The target is a cupin type-2 domain-containing protein from Flavobacteriaceae, possibly just one domain of it.

Target sequence (its residues carry no prefix): MYQINDTIKNQAFNKLQVSKLNDGPAETLLISLEKDATFPEHTAPRDAQIIVLEGEINFHINSEVYPIKTHQDFKFPKDIPHWVKAMENSKFLIIR

Starting antibody Fv (heavy chain H:, light chain L:, each numbered sequentially): VH: QVQLQESGPGLVKPSETLSLTCTVSGYSITDGYYWNWIRQPFGKGLEWMGYIDFDGVAMFNPSLKNRVTISRDTSKNQFSLKLSSVTAADTAVYYCARSEFSRFFDYWGQGTTVTVSS VL: DIQMTQSPSSLSASVGDRVTITCRASQDISDELNWYQQKPGKAPKLLIYYHDKLHSGVPSRFSGSGSGTDYTFTISSLQPEDIATYFCQQALYFLRTFGGGTKLEIK

The two are predicted to dock like this:
Amino acid sequence: MYQINDTIKNQAFNKLQVSKLNDGPAETLLISLEKDATFPEHTAPRDAQIIVLEGEINFHINSEVYPIKTHQDFKFPKDIPHWVKAMENSKFLIIR
Amino acid sequence: QVQLQESGPGLVKPSETLSLTCTVSGYSITDGYYWNWIRQPFGKGLEWMGYIDFDGVAMFNPSLKNRVTISRDTSKNQFSLKLSSVTAADTAVYYCARSEFSRFFDYWGQGTTVTVSS
Amino acid sequence: DIQMTQSPSSLSASVGDRVTITCRASQDISDELNWYQQKPGKAPKLLIYYHDKLHSGVPSRFSGSGSGTDYTFTISSLQPEDIATYFCQQALYFLRTFGGGTKLEIK
Repeated sequence: MYQINDTIKNQAFNKLQVSKLNDGPAETLLISLEKDATFPEHTAPRDAQIIVLEGEINFHINSEVYPIKTHQDFKFPKDIPHWVKAMENSKFLIIR
Repeated sequence: QVQLQESGPGLVKPSETLSLTCTVSGYSITDGYYWNWIRQPFGKGLEWMGYIDFDGVAMFNPSLKNRVTISRDTSKNQFSLKLSSVTAADTAVYYCARSEFSRFFDYWGQGTTVTVSS
Repeated sequence: DIQMTQSPSSLSASVGDRVTITCRASQDISDELNWYQQKPGKAPKLLIYYHDKLHSGVPSRFSGSGSGTDYTFTISSLQPEDIATYFCQQALYFLRTFGGGTKLEIK
């Protein structure tokens, strides 16, 4: 029953694309965000971690901006509004 | 095809709780998207009231936060609005609507009129 | 809160006219601006999203443009069936806010 999954490799850039990679006790989301597109403001139900797989994003929280680049990670608390803008075509994970 | 339909009483007395249900067909409310309530007082603009998302996380318009509750019944594929302590100012057409990550509302119910009157 | 200022509040035009409606956000919304049409007694219908993208099935006479805080909705050649109220809506911030609407009538 074990299979290699190609979702990260194959998810296209088309503004904002989101897939669930894992929906067990922890949730892993894959985000593909086209250059200049946004992931509009929302909150997370749990403390979360972003891991940038490729590209560069600006993470907006509490009126501050955190540029997060390829192979960097960033943690943020539940229930605090945040949003993302891609500075180039970007893929990142949200683990929560 | 995705369809949303509001149901509930059309008349509510002042100080009571307004309760509405949206029945969703053609898509499971746990599989994705945001499930919203939006109202429109007669002759006025649209006011977003809040949502419950596919994970069950709810967010509310701050101006209504103390009075609004949004919940879901996943076994019936329904989500519901409760608005407490209503007044005549809460008389409006109430819509349920689907949105993608808070972006745009692509599917709307037909709307249900709720009148708050003695 | 993001205030959306829409103008004009009403307008009257002839069939075939070019119609323009504007929407101003109180701060930059990064092109996350939608336009809806609402016919009398009906729910709103999405026409344009992300400031200039036509929703599926929407006639090409409808268009949008703008950036930053200033956005424009255009009907290139007004048709009788375009009688409606039109709204803008910002989609960047979680507190979704709508413009006050523009009631469009045919002369």

Every structure and binding outcome here is computed, not measured.

## Candidate 1

H:F54G + L:S30K + L:Y49M ranks lower than the starting design. H:F54 has no steady contact to lose, L:S30 only grazes T38 and K85, and L:Y49 grazes K15. The variant has no reliable pose, so its contacts are unknown. A lysine beside K85 could be repelled, though removing two aromatic rings may matter as much.

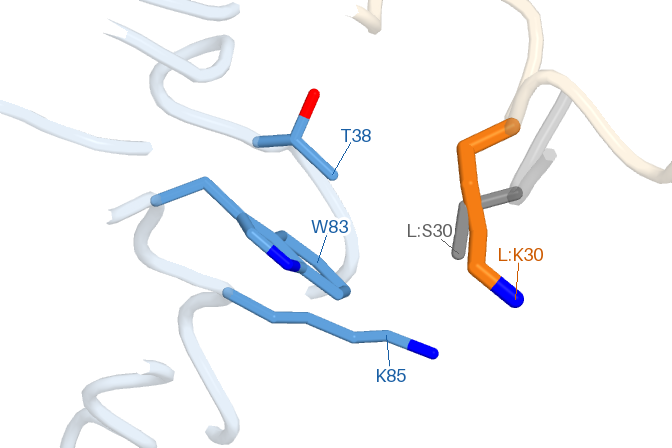
L:S30K is shown with the old side chain in gray, the new one in orange, and target residues T38, W83 and K85 in blue. These views use one predicted model apiece and draw its polar contacts as dashes; the description keeps to bonds found in a majority of the models.

## Candidate 2

With L:S30Y + L:A91G + L:F94Y, predicted affinity falls. In the starting design, L:A91 lies lightly against P40, while L:F94 in CDR-L3 packs on E41 and P81 and hydrogen-bonds to E41 through its backbone. Tyrosine could in principle do the same, but the variant cannot be placed confidently and the cause stays open.

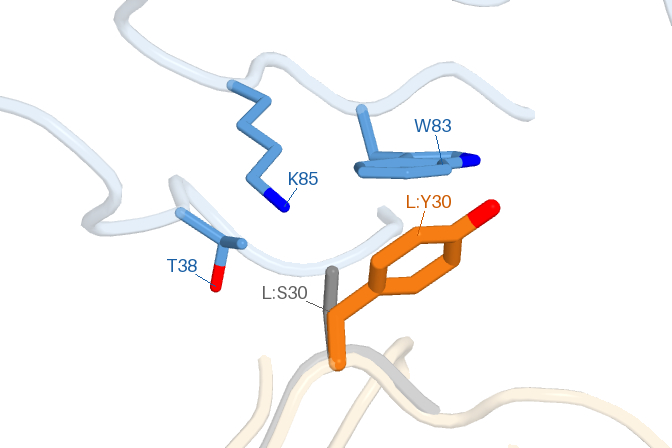
L:S30Y is laid onto the earlier design's pose, near T38, W83 and K85.

## Candidate 3

H:V57M + H:F101Y + L:Y93F is predicted to bind more weakly. All three original residues make contacts: H:V57 with P45, L:Y93 with E41, and H:F101 in CDR-H3 with L16, V18 and F39. No dependable pose emerges. Burying a hydroxyl in that last, nonpolar patch is one plausible cost.

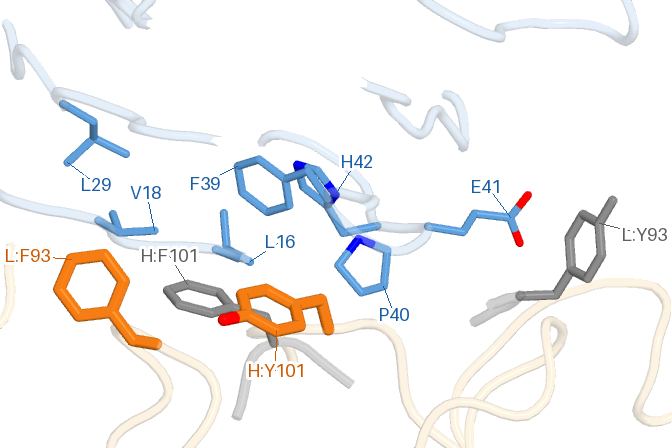
H:F101Y and L:Y93F appear with L16, V18, L29, F39, P40, E41 and H42.

## Candidate 4

The edits H:V57Y + H:R103V + L:F94N bring a predicted loss. The residues they replace rest on target prolines: H:V57 on P45, H:R103 on P40 and L:F94 on P81. Changes in size and shape could disturb that packing, although the model is too uncertain to show it. The starting design remains the running best.

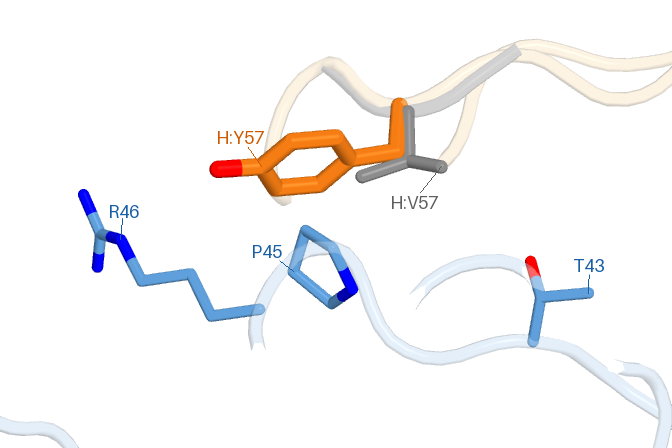
H:V57Y is overlaid on the earlier pose beside T43, P45 and R46.

## Candidate 5

For H:R103Q + L:F94Y, predicted affinity rises. H:Q103 packs on P40 as the arginine did, so that contact needs no positive charge. L:Y94 keeps the backbone hydrogen bond and packing with E41, though not the packing on P81. These contacts do not explain the gain. L:F94Y also belonged to candidate 2, so its companions or its background evidently matter. Both edits carry forward.

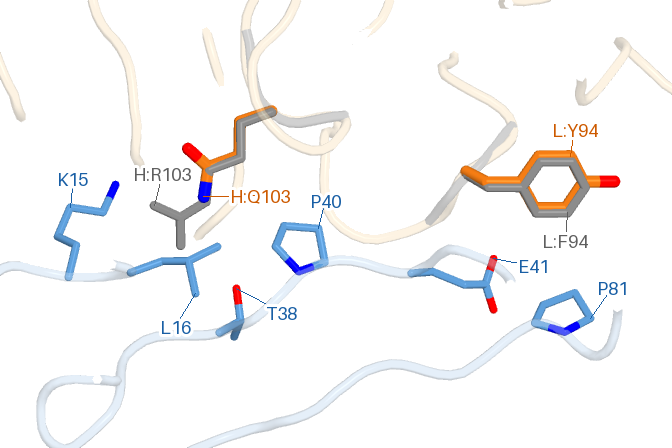
L:F94Y and H:R103Q are drawn with K15, L16, T38, P40, E41 and P81.

## Candidate 6

H:Y51W + H:S102P + L:Y50Q ranks below the running best. L:Y50 in CDR-L2 packs on K15 and hydrogen-bonds to the D36 backbone, whereas glutamine merely brushes K15. H:W51 and H:P102 stay peripheral, like the residues they replace. L:Y49 picks up packing and a hydrogen bond with K15, and L:E32 packs on T38, but this apparently fails to compensate. Losing a ring that can lie along the lysine's carbon chain is a likely cost.

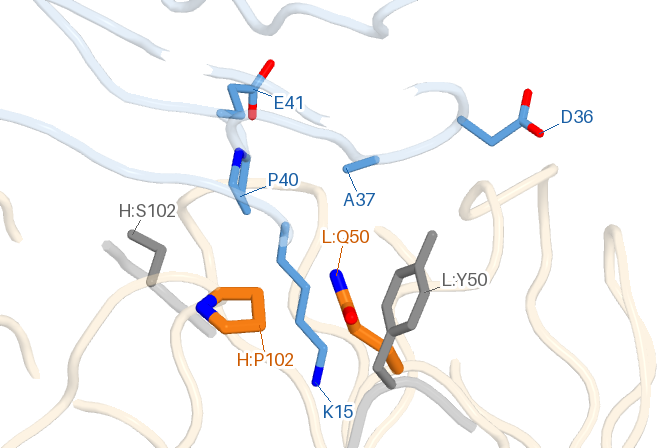
L:Y50Q and H:S102P are shown with K15, D36, A37, P40 and E41.

## Candidate 7

Predicted affinity falls sharply with H:Y34N + L:E32L + L:Y94K, and no credible pose remains. H:Y34 only skims H42, but L:E32 hydrogen-bonds to T38, which a leucine side chain cannot do. Lysine at L:94 might seem a match for E41, yet it gives up the ring that packs there. Either change could contribute.

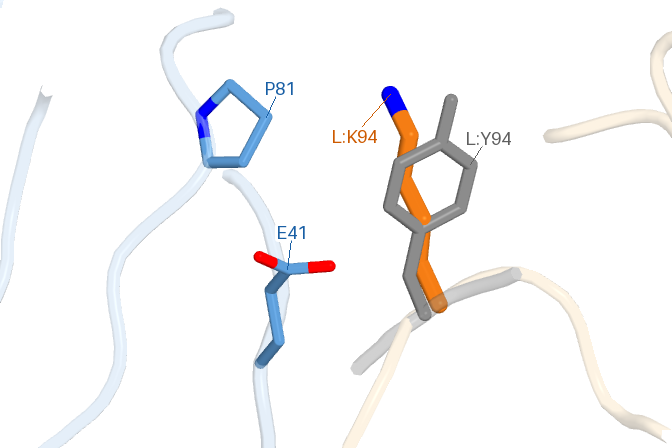
L:Y94K is shown near E41 and P81.

## Candidate 8

H:V57F + H:S102V + L:E32Q gives a predicted loss. L:Q32 keeps the T38 hydrogen bond, adds one to the T38 backbone and packs on P40. H:F57 leaves P45 for T43 and D79, while H:V102 still just grazes P40. H:Y51 and L:Y50 also gain hydrogen bonds.

Against that, H:D55 loses its salt bridge with R96, H:F101 leaves L16, and L:S30 loses a hydrogen bond to K85. The larger residue at H:57 may shift the binder, gaining some contacts at the expense of others.

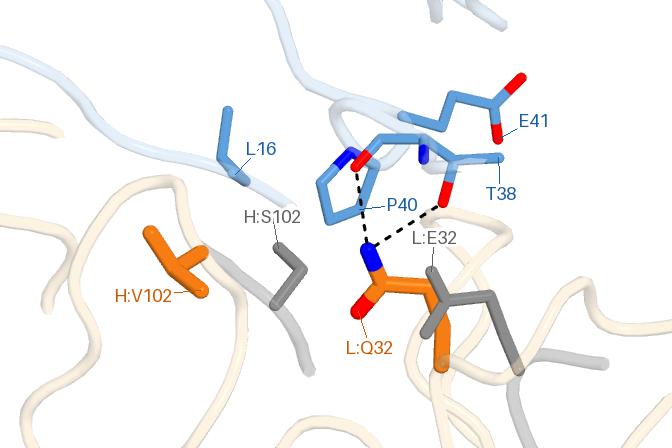
L:E32Q and H:S102V appear with L16, T38, P40 and E41.

## Candidate 9

H:D55S + L:L92F + L:Y93F + L:Y94R ranks far lower. Serine removes the charge of H:D55 in CDR-H2, which sits uncomfortably near E27 but pairs with R96. The other edits alter the CDR-L3 stretch that holds E41, including L:L92, which packs on T38 and W83 and forms a backbone-to-backbone hydrogen bond with E41. With no trustworthy pose, the loss cannot be divided between these sites.

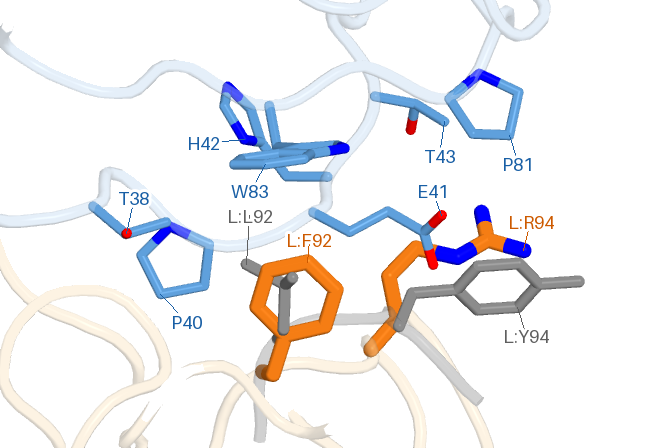
L:L92F and L:Y94R are drawn with T38, P40, E41, H42, T43, P81 and W83.

## Candidate 10

L:Y50R + L:L92W is predicted to bind much more weakly. Arginine puts a positive charge where tyrosine packs on K15, and tryptophan may be too bulky for the leucine's place against T38 and W83. Both explanations are tentative, since the complex is not confidently modelled. Candidate 5 stays the running best.

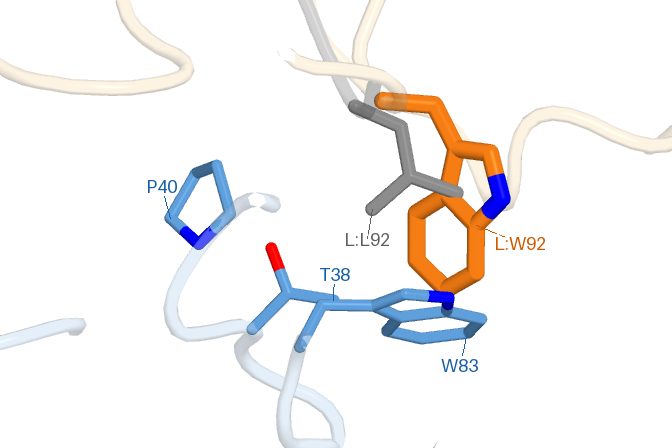
L:L92W is laid onto the earlier pose, next to T38, P40 and W83.

## Candidate 11

H:G32L + H:F104Y + L:S30Y + L:K53T yields a predicted gain. H:L32 in CDR-H1 packs on K20, where glycine had no steady contact. L:Y30 trades the serine's hydrogen bond with K85 for packing on W83. L:T53 hydrogen-bonds to K15, replacing a like-charged lysine that by now has no lasting contact. H:104 stays off the target either way.

Broader packing and a neutral partner for K15 plausibly help, although no edit is isolated and L:S30Y was also in candidate 2. All four carry forward.

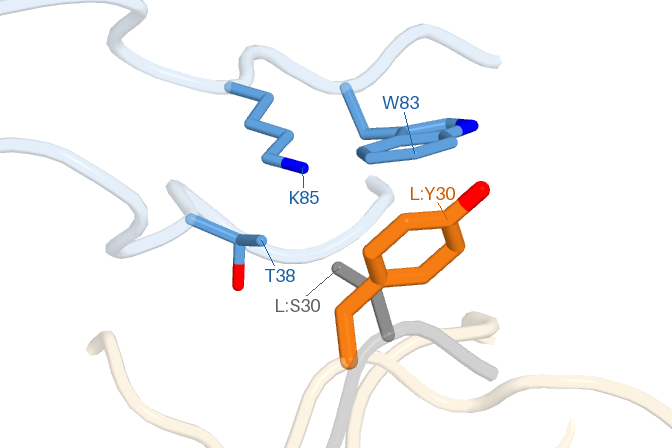
L:S30Y is shown with T38, W83 and K85.

## Candidate 12

With H:M59V + H:S102L + L:T53E, predicted affinity decreases steeply. Valine may be too short to reach T43 as H:M59 does, and leucine adds bulk where H:S102 skirts L16 and P40. Glutamate could pair with K15 in place of the threonine's hydrogen bond, but the variant has no reliable pose to show whether it does.

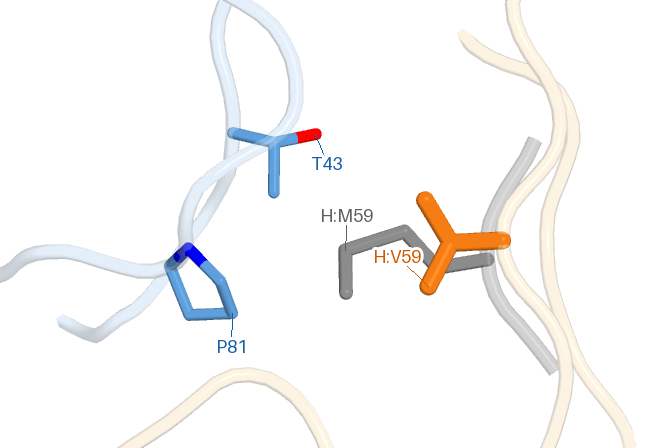
H:M59V is superimposed on the earlier pose near T43 and P81.

## Candidate 13

L:Y50H + L:A91S leaves predicted affinity about unchanged. Histidine packs on K15 as tyrosine does, and serine grazes P40 as alanine does. Set beside the glutamine and arginine variants, this suggests that a flat ring is what suits L:50. Neither edit is kept.

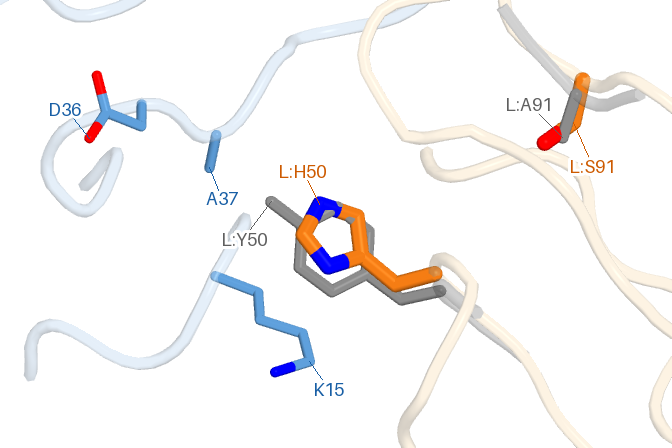
L:Y50H and L:A91S appear with K15, D36 and A37.

## Candidate 14

H:D31Q + H:F101M + H:S102D + L:L92F produces a large predicted loss, with no convincing pose. H:D31 bonds to K20 through its backbone, which glutamine could also do. More suspect are the loss of the H:F101 ring from L16, V18 and F39, the new charge near nonpolar L16 and P40, and the enlargement of L:92 against T38 and W83.

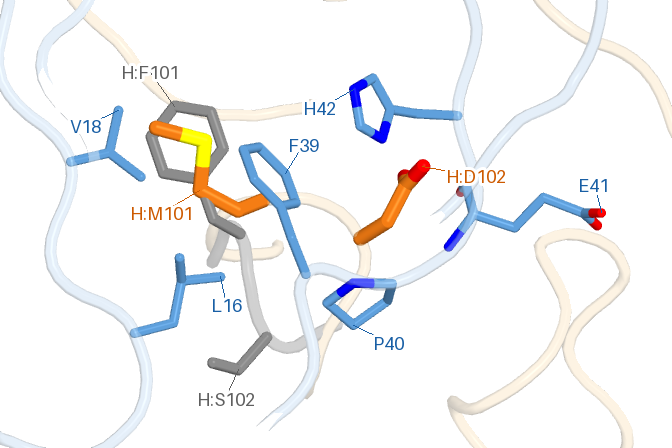
H:F101M and H:S102D are laid onto the earlier pose, with L16, V18, F39, P40, E41 and H42.

## Candidate 15

H:Y34F + H:A58I + L:A91G ranks higher. H:F34 gives up the tyrosine's glancing contacts with F39 and H42, H:58 has no steady contact before or after, and L:G91 still just brushes P40. Elsewhere, H:F54 stops packing on K20 and H:F101 on L16. The contacts do not account for the gain, which may come from how the binder's loops settle.

This becomes the running best. All three edits of candidate 2 are now present, so a losing combination need not rule out its parts.

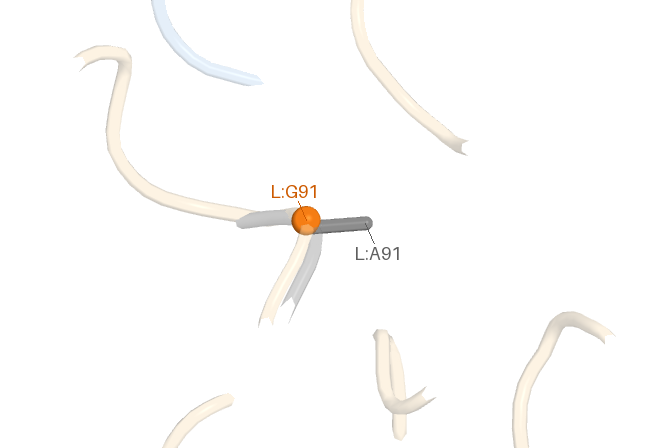
L:A91G is shown with no target residue close enough to be drawn.

## Candidate 16

Predicted affinity increases with H:E100D + L:E32R + L:R96H. L:R32 in CDR-L1 keeps the hydrogen bond to T38, adds one to its backbone and packs on P40, a good use of a long side chain with a hydrogen-donating tip. H:100 has no steady contact in either form, and L:H96 drops the arginine's faint contact with E41. Meanwhile H:F101 gains packing on L29 and H42.

Glutamine made the same L:32 contacts in candidate 8, which ranked lower, so the fuller seating of H:F101 may matter too. All three edits are kept.

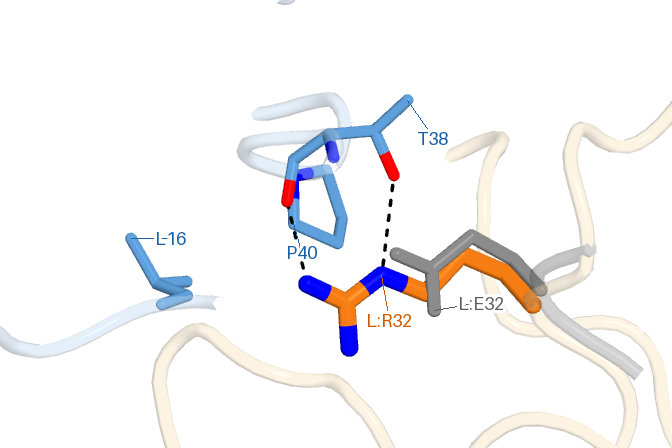
L:E32R is drawn with L16, T38 and P40.

## Candidate 17

H:V57A + L:R32Y + L:L92F is predicted to bind more weakly than the running best. H:A57 still packs on P45. L:Y32 packs on T38 and P40 and bonds to the T38 backbone, but loses the other T38 hydrogen bond. L:F92 keeps the leucine's contacts and adds P40.

H:T30 gains a backbone hydrogen bond to K20, and H:D55 reaches P45 and forms a salt bridge with R46. However, H:F101 leaves L29 and L:Y30 leaves K85. Two new rings around T38 and P40 may push the binder out of its better fit.

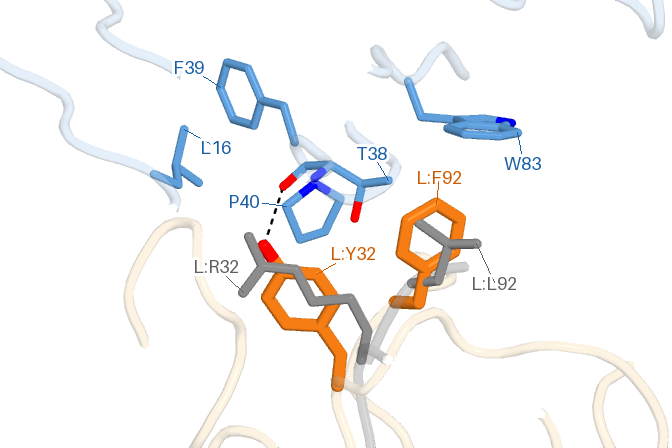
L:L92F and L:R32Y are shown with L16, T38, F39, P40 and W83.

## The resulting design

Candidate 16 is the overall best. It ranks far higher than the start and has a confidently predicted interface. It carries H:G32L + H:Y34F + H:A58I + H:E100D + H:R103Q + H:F104Y and L:S30Y + L:E32R + L:K53T + L:A91G + L:F94Y + L:R96H.

Final sequence: VH: QVQLQESGPGLVKPSETLSLTCTVSGYSITDLYFWNWIRQPFGKGLEWMGYIDFDGVIMFNPSLKNRVTISRDTSKNQFSLKLSSVTAADTAVYYCARSDFSQYFDYWGQGTTVTVSS VL: DIQMTQSPSSLSASVGDRVTITCRASQDIYDRLNWYQQKPGKAPKLLIYYHDTLHSGVPSRFSGSGSGTDYTFTISSLQPEDIATYFCQQGLYYLHTFGGGTKLEIK

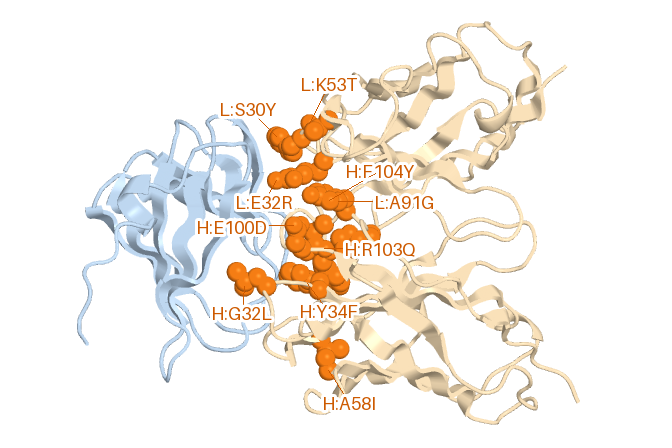
The whole final complex has the target in pale blue, the binder in pale orange, and side chains that differ from the start as orange spheres.

## What the target wants

Every candidate combines edits, so preferences at single positions are inferences. On the heavy chain, the predictions favor phenylalanine at H:101 against V18, L29, F39 and H42, and leucine at H:32 along V18, S19 and K20. They also favor an acid at H:55 for R96, despite nearby E27. Valine at H:57, methionine at H:59 and glutamine at H:103 cover the loop residues P45, T43 and P40.

On the light chain, they favor tyrosine at L:30 over T38, W83 and K85, and a long hydrogen-bond donor at L:32 for T38 and P40. Leucine at L:92 packs on T38 and W83, and it shares the backbone bonding to E41 with L:94. Tyrosines suit both L:93, on W83, and L:94, on E41 and P81. K15 is best met by a ring at L:50 and a small, neutral hydrogen-bonding residue at L:53.

The predictions weigh against large aromatics at L:92, nonaromatic residues at L:50 or L:94, and replacing H:V57, H:F101 or H:S102, each of which appears only in lower-ranked candidates. They favor added contacts when the existing ones hold, especially the packing of H:F101 and the hydrogen bonds to T38 and E41.